Reading a minibinder's interface with a SufE family protein

The target is a SufE family protein from Bacteroidota.

Target sequence: MKTIENIEQELVEEFSEFEDLFDKFGYLIDLGKNLKPLDVSLKTDNCMIKGCQAHVWLYSELKDGKIIFYADANADYAKGLVAMLIHVLSGHTPDEIIKAPLNFIERIGFKSMLSMKRAGGLESMIKQMKLDAVVYKAKD

Starting minibinder: NEIEEDLKVLEFLLKELANAIGKGNDKKVLELYKANKPEFHKVFERFVKNDPDDKVLDKFYKLWQYIREAKKKLQ

The two are predicted to dock like this:
Amino acid sequence: MKTIENIEQELVEEFSEFEDLFDKFGYLIDLGKNLKPLDVSLKTDNCMIKGCQAHVWLYSELKDGKIIFYADANADYAKGLVAMLIHVLSGHTPDEIIKAPLNFIERIGFKSMLSMKRAGGLESMIKQMKLDAVVYKAKD
Amino acid sequence: NEIEEDLKVLEFLLKELANAIGKGNDKKVLELYKANKPEFHKVFERFVKNDPDDKVLDKFYKLWQYIREAKKKLQ
């Protein structure tokens, strides 16, 4: 299992090969389109992330001491963003997720691509994923 | 305003690219893209930051896929 840091570094290296924002955009949307389908029964208000303008559903479970995240969104850009976060964070322990600085987001150059609304939504996704991890840790 | 002018430029470029794509002319697509790349990217950055609807985003995504595949075939 790769560490969160190693996965982040791999993403930074992939994005460094892109000349421009158009390539970064295409890669982001592609991540979202390849996201495993979320069971429709989990697209409930309880799974909806607060603070996203798009509807973003996030479900998590603890398996063998590691958190597995599932998500969907009703907008392609939001789906790409949550898919990227799942790629980095899913399959790691609560402590690893809580401690992750997630500096890779700035390193891949997404600031120039995100509206204020999209940036706020991304922050809300991160906060919810870390909150889930805190809850699982407390139940331990 | 800048957003309205950007949309006009973007619509023109997308129309020309779509026409070349419809004719299956991969070389023409890459030539048009390369020739217009700086203006396209400047306009694209501003446009995407204004939260375009998914129909527009899907057109950009399909263009990106086509450009990527065309580059692989011709390079």

Every structure and every change in binding here comes from a computer model's assessment of predicted interfaces, and none is measured.

Each mutant is compared with the parent sequence, the best design so far. F60, in the binder's third helix, rests against target F22 and F25. Can you tell me what F60L does to affinity for the target?

Prediction: It leaves it about unchanged. Leucine reaches both phenylalanines, so a smaller hydrophobic side chain seems sufficient here. The starting design remains the parent.

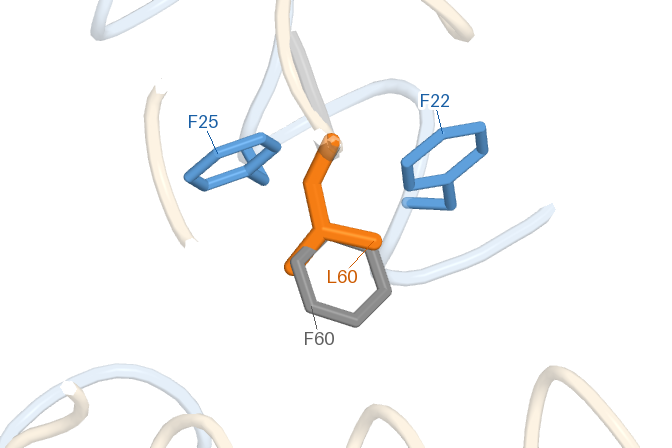
F60L beside target F22 and F25, with the old side chain gray, the new one orange and target residues blue. Each close-up shows one of several predicted models, with close polar atoms joined by dashes; the description keeps to bonds found in a majority of the models.

Binder E45 touches target L21, loop residue D51 bonds with target S115 and R118, D54 hydrogen-bonds to the backbone of target D76, and F60 is as before. How is the thermodynamic favourability of binding affected by E45Q, D51N, D54E and F60L together?

Prediction: It is essentially unaffected. Q45 and L60 keep their partners. N51 only grazes target Q53 and R118, while E54 keeps the backbone bond and adds target A75. Small losses and gains may cancel, and the parent stays.

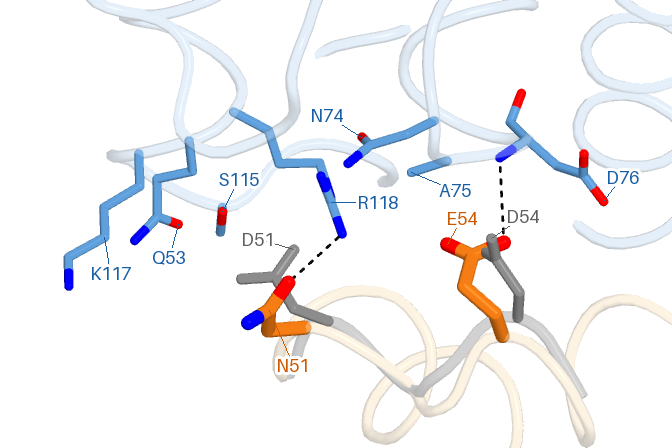
D54E and D51N, with target Q53, A75, D76, S115 and R118.

Binder F40 touches target F22, P52 brushes target R118, and D54 sits by target D76. W64 covers target F22, G26, Y27 and D30 and hydrogen-bonds to D23. True or false: combining F40L, P52A, D54E and W64R would cost the binder some of its binding.

Prediction: True, binding is lost. R64 forms salt bridges with target D23 and D30, and the A52 backbone bonds to target R118, but L40 scarcely reaches target F22. New charge pairs may not repay the loss of aromatic surface, though no replacement is isolated.

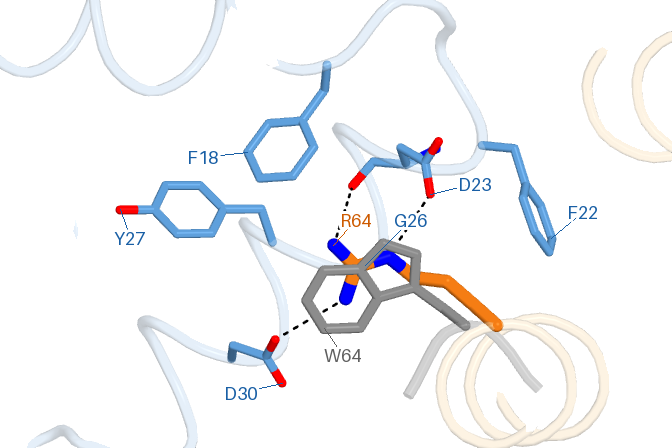
W64R among target F22, D23, G26, Y27 and D30.

Binder Y33, in the second helix, and W64, in the third, both lie against target F22. Tell me what Y33I with W64M does to affinity.

Prediction: It lowers it sharply. The model cannot place this mutant reliably, so there are no new contacts to read. Removing both rings plausibly leaves target F22 poorly enclosed, but either replacement could be responsible.

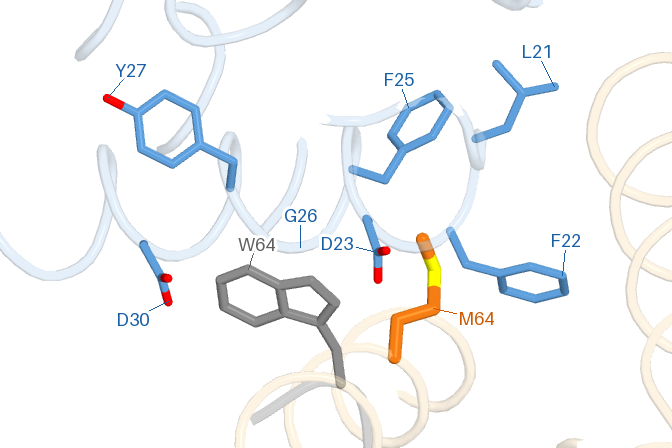
W64M, with target F22, D23, G26, Y27 and D30.

In the binder's third helix, L57 touches target F25, and F60 touches target F22 and F25. How does the favourability of binding respond to L57W with F60Y?

Prediction: It goes down. W57 spreads across target F25, I29, Y77 and R118, but Y60 loses F25, and the binder's second helix gives up contacts with target L21, Y77 and S112. The extra bulk may push neighbouring side chains out of place.

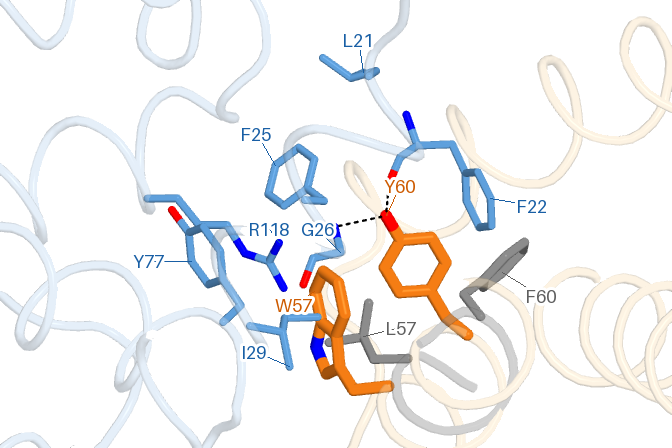
L57W and F60Y, with target F22, F25, I29, Y77 and R118.

Binder V48 meets target Y77, D51 bonds with target S115 and R118, and F60 and L63 both touch target F22. True or false: V48K, D51Y, F60L and L63V together would weaken binding.

Prediction: True, and severely, with no dependable bound arrangement. F60L is tolerated alone, which points toward the others. A lysine charge in hydrophobic surroundings and a bulky ring at a polar loop position are both plausible causes.

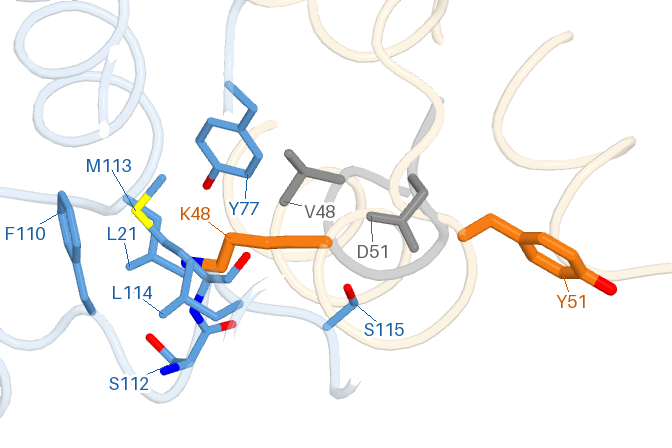
V48K and D51Y laid onto the earlier design's pose, near target L21, Y77, M113 and S115.

Binder Y61 lies along target F25, I29, D30 and K33, and hydrogen-bonds to D30. What does Y61P do to affinity?

Prediction: It lowers it greatly, and the model finds no convincing complex. Proline removes the ring and its hydroxyl, and lacks the backbone hydrogen that a helix needs. The third helix probably suffers along with the contact.

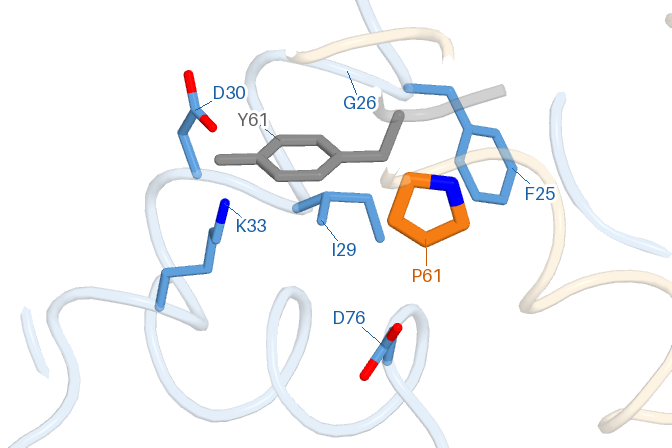
Y61P, with target F25, I29, D30 and K33.

F44, in the binder's second helix, sits against target F22 and F25. How is the favourability of binding affected by F44L?

Prediction: It goes down. Leucine touches target L21 and F22 but no longer F25. Unlike position 60, this site appears to need the reach and flat face of phenylalanine to span both target rings.

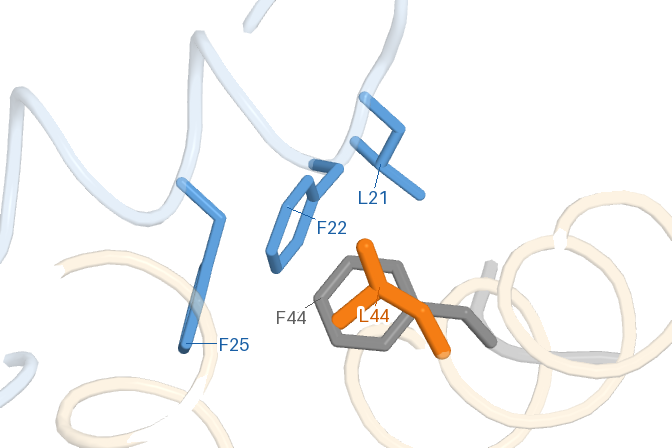
F44L beside target L21, F22 and F25.

Return to binder Y61, with its ring along the target helix and its hydrogen bond to target D30. True or false: Y61M would cost the binder some of its binding.

Prediction: True, a great deal is lost. Methionine touches target F22, F25 and I29 but lets go of D30 and K33, and binder F60 and L63 lose contacts too. Methionine suits a helix, so the tyrosine itself seems to matter, probably because it serves hydrophobic and polar neighbours at once.

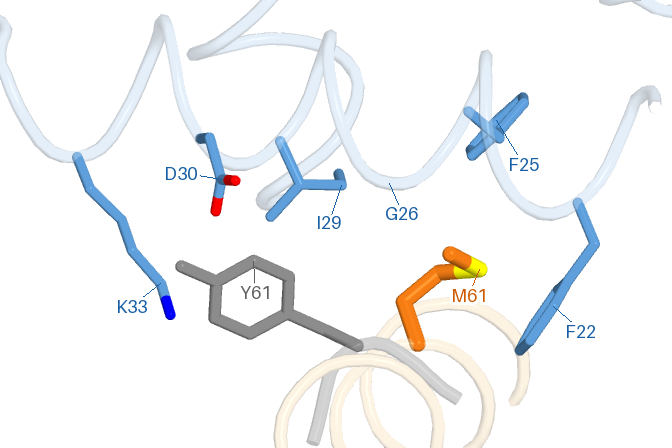
Y61M, with target F22, F25, I29, D30 and K33.

V48, late in the binder's second helix, touches only target Y77. Tell me what V48M does to affinity.

Prediction: It raises it. Methionine keeps target Y77 and extends to L21 and F25, apparently filling hydrophobic space that valine is too short to occupy. Nearby, binder D54 takes over the salt bridge to target R118 from D51, and the P52 backbone bonds to that arginine. This mutant becomes the parent sequence.

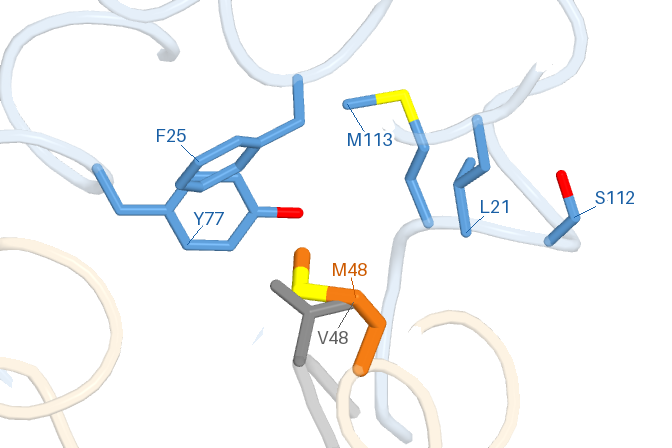
V48M among target L21, F25 and Y77.

In this parent, binder D51 hydrogen-bonds to target Q53 and forms a salt bridge with target K117. How is the favourability of binding affected by D51N?

Prediction: It is about the same. Asparagine gives up the salt bridge but hydrogen-bonds to target Q53 and S115, which suggests that a neutral polar group can stand in for the charge. The parent keeps D51.

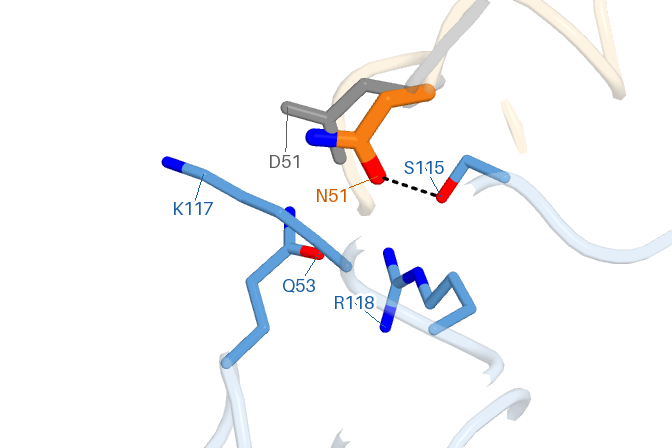
D51N, with target Q53, S115, K117 and R118.

Next door in the binder's loop, P52 hydrogen-bonds through its backbone to target R118. True or false: P52A would cost some binding.

Prediction: False; binding is retained. Alanine makes the same backbone bond, so the proline ring seems unnecessary for it. With no clear gain, the parent is unchanged.

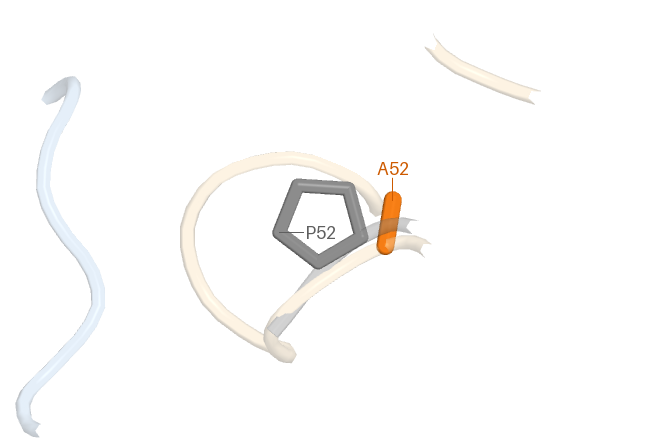
P52A, with no target residue near enough to be drawn.

Along the binder's second helix, Y33 touches target F22, F44 meets target L21, F22 and F25, and E45 touches target L21. K49 lies against target S112 and bonds to the backbone of target K111 and L114. What do Y33L, F44Y, E45H and K49F together do to affinity?

Prediction: They lower it drastically, leaving no trustworthy placement. Tyrosine may bring a hydroxyl into a hydrophobic site, and phenylalanine cannot make lysine's hydrogen bonds, but the blame cannot be divided among these replacements.

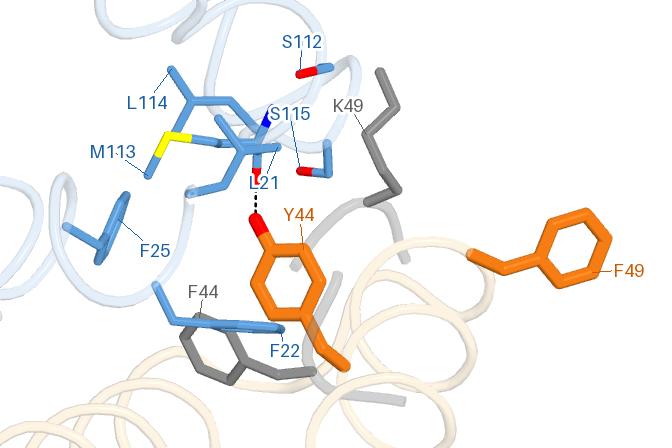
F44Y and K49F, with target L21, F22, F25, S112 and L114.

Binder Y33 touches target F22, while D54, at the start of the third helix, touches target A75 and pairs with target R118. How is the favourability of binding affected by Y33F with D54P?

Prediction: It goes down. F33 still meets target F22, but P54 makes no lasting contact, and the backbone bond from binder P52 to target R118 disappears. Releasing that arginine is the likelier cause, although neither replacement is tested alone.

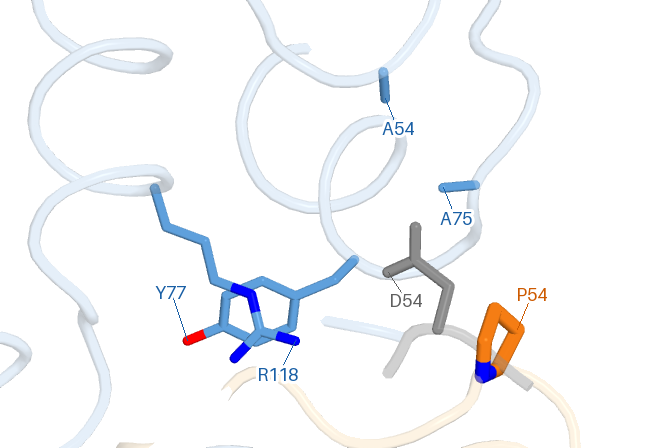
D54P, with target A75, Y77 and R118.

H41, in the binder's second helix, lies against target D20, and P52 has its backbone bond to target R118. True or false: H41L with P52A would cost some binding.

Prediction: False; the mutant gains binding. Both positions keep their partners, and binder D51 picks up target S115 and a salt bridge to R118. P52A alone changes little in the same parent, so H41L is the likely contributor, though its contacts do not explain why. Both replacements enter the parent sequence.

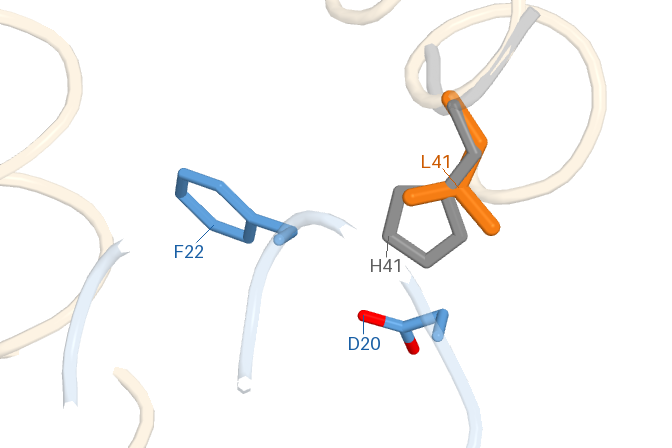
H41L beside target D20 and F22.

Binder loop residues N25 and D53 have no regular target partner. F40 touches target F22, and D51 engages target Q53, S115, K117 and R118. Tell me what N25D, F40L, D51N and D53S together do to affinity.

Prediction: They raise it. L40 keeps target F22, which binder L41 now also reaches. N51 trades salt bridges for hydrogen bonding to target Q53, S115 and R118, S53 skims R118, and D25 stays clear of the target. A better fit around F22 or at the loop may help, but no single replacement earns the credit. All are carried into the parent.

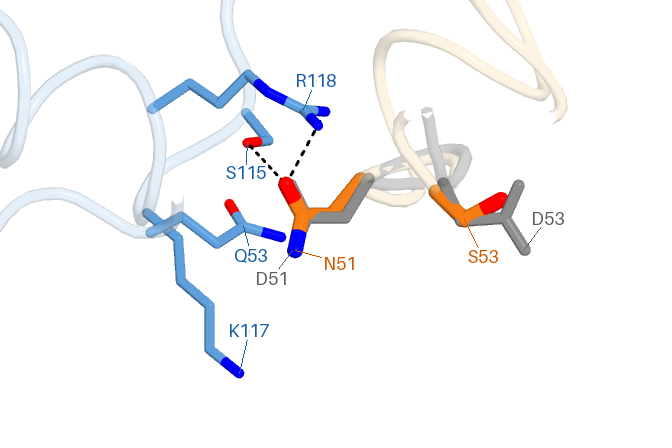
D51N and D53S, with target Q53, S115, K117 and R118.

Binder F44 now touches target L21, F22, F25 and M113, while W64 covers target F22, G26 and D30 and bonds to D23. How is the favourability of binding affected by F44M with W64N?

Prediction: It goes down steeply. M44 loses target M113, and N64 retains only target F22, bonding to its backbone. Smaller side chains probably cannot cover this surface as the rings do, in keeping with the earlier losses involving either position.

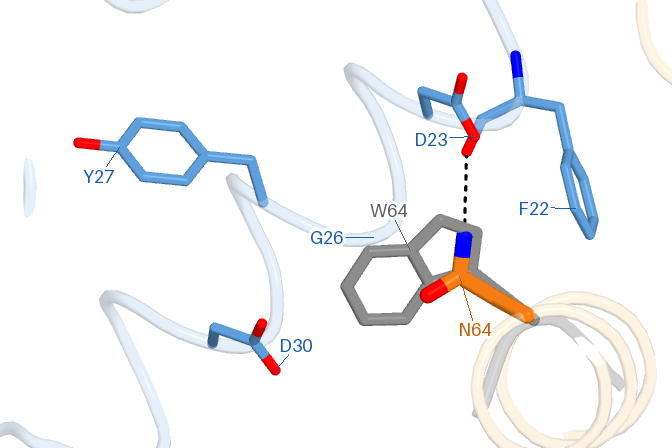
W64N, with target F22, D23, G26 and D30.

K37, in the binder's second helix, forms salt bridges with target E19 and D20. True or false: K37F would cost some binding.

Prediction: True, binding is lost. Phenylalanine leans on target D20 without any charge pairing, and binder L41 slips off target F22. This acidic loop appears to prefer a positive partner.

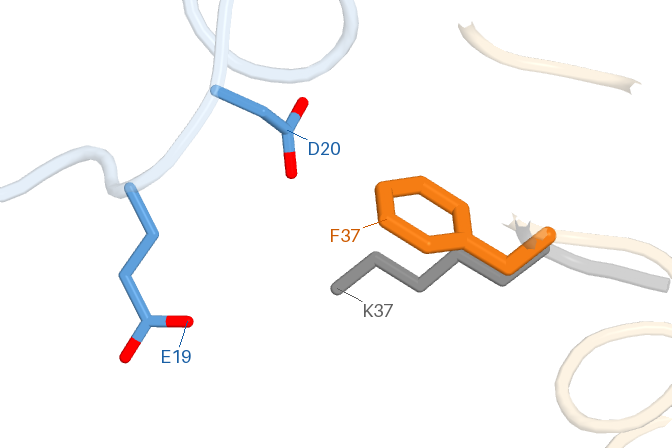
K37F beside target E19 and D20.

R68, in the binder's third helix, forms a salt bridge with target D30. What does R68Q do to affinity?

Prediction: It leaves it roughly unchanged. Glutamine drops the bridge and only brushes target D23, while binder W64 makes added contact with D23. This charge pair seems dispensable, perhaps because it lies at the edge of the interface. The parent keeps R68.

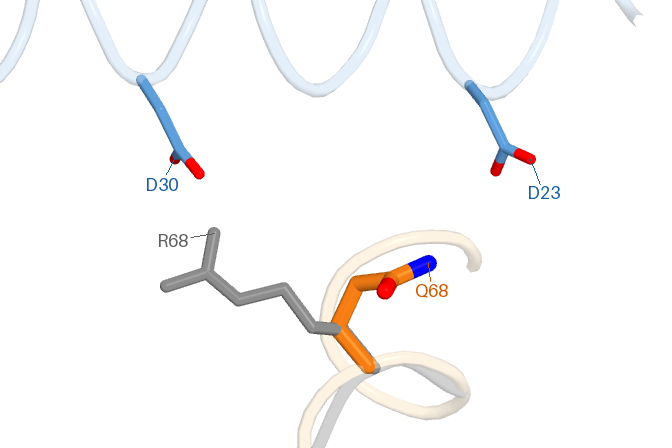
R68Q, with target D23 and D30.

The best design overall carries N25D, F40L, H41L, V48M, D51N, P52A and D53S. Its interface is modelled with confidence, and it is predicted to bind far better than the starting design.

Final minibinder: NEIEEDLKVLEFLLKELANAIGKGDDKKVLELYKANKPELLKVFERFMKNNASDKVLDKFYKLWQYIREAKKKLQ

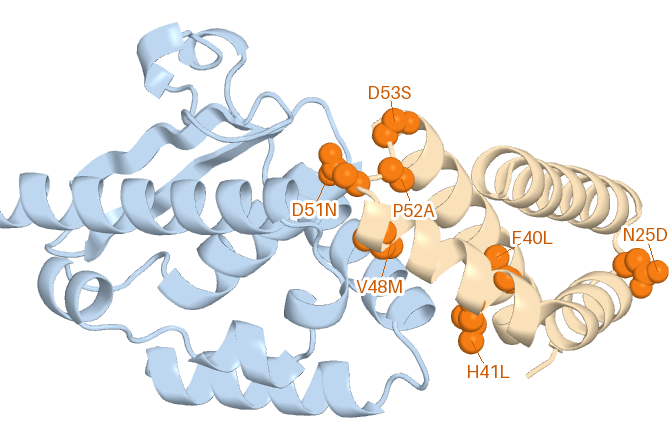
The whole final complex, with the target pale blue, the binder pale orange and side chains that differ from the start as orange spheres.

So what does this target want? The predictions favor a hydrophobic enclosure around target F22 and F25, with phenylalanine at binder position 44, tyrosine at 61 reaching toward target D30, and, on the evidence of combined replacements, tryptophan at 64. Leucine serves at 40, 41, 57 and 63, and either leucine or phenylalanine at 60. Position 48 does better with methionine, long enough to reach target F25 as well as Y77.

Around that core, the predictions favor lysine at binder position 37 facing target E19 and D20, and polar partners for target Q53, S115 and R118: asparagine or aspartate at 51, the backbone at 52 and an acid at 54. They argue against shrinking the central aromatic residues, enlarging 57 and 60 together, putting proline at 61 and probably 54, or replacing the charge at 37 with a hydrophobic ring.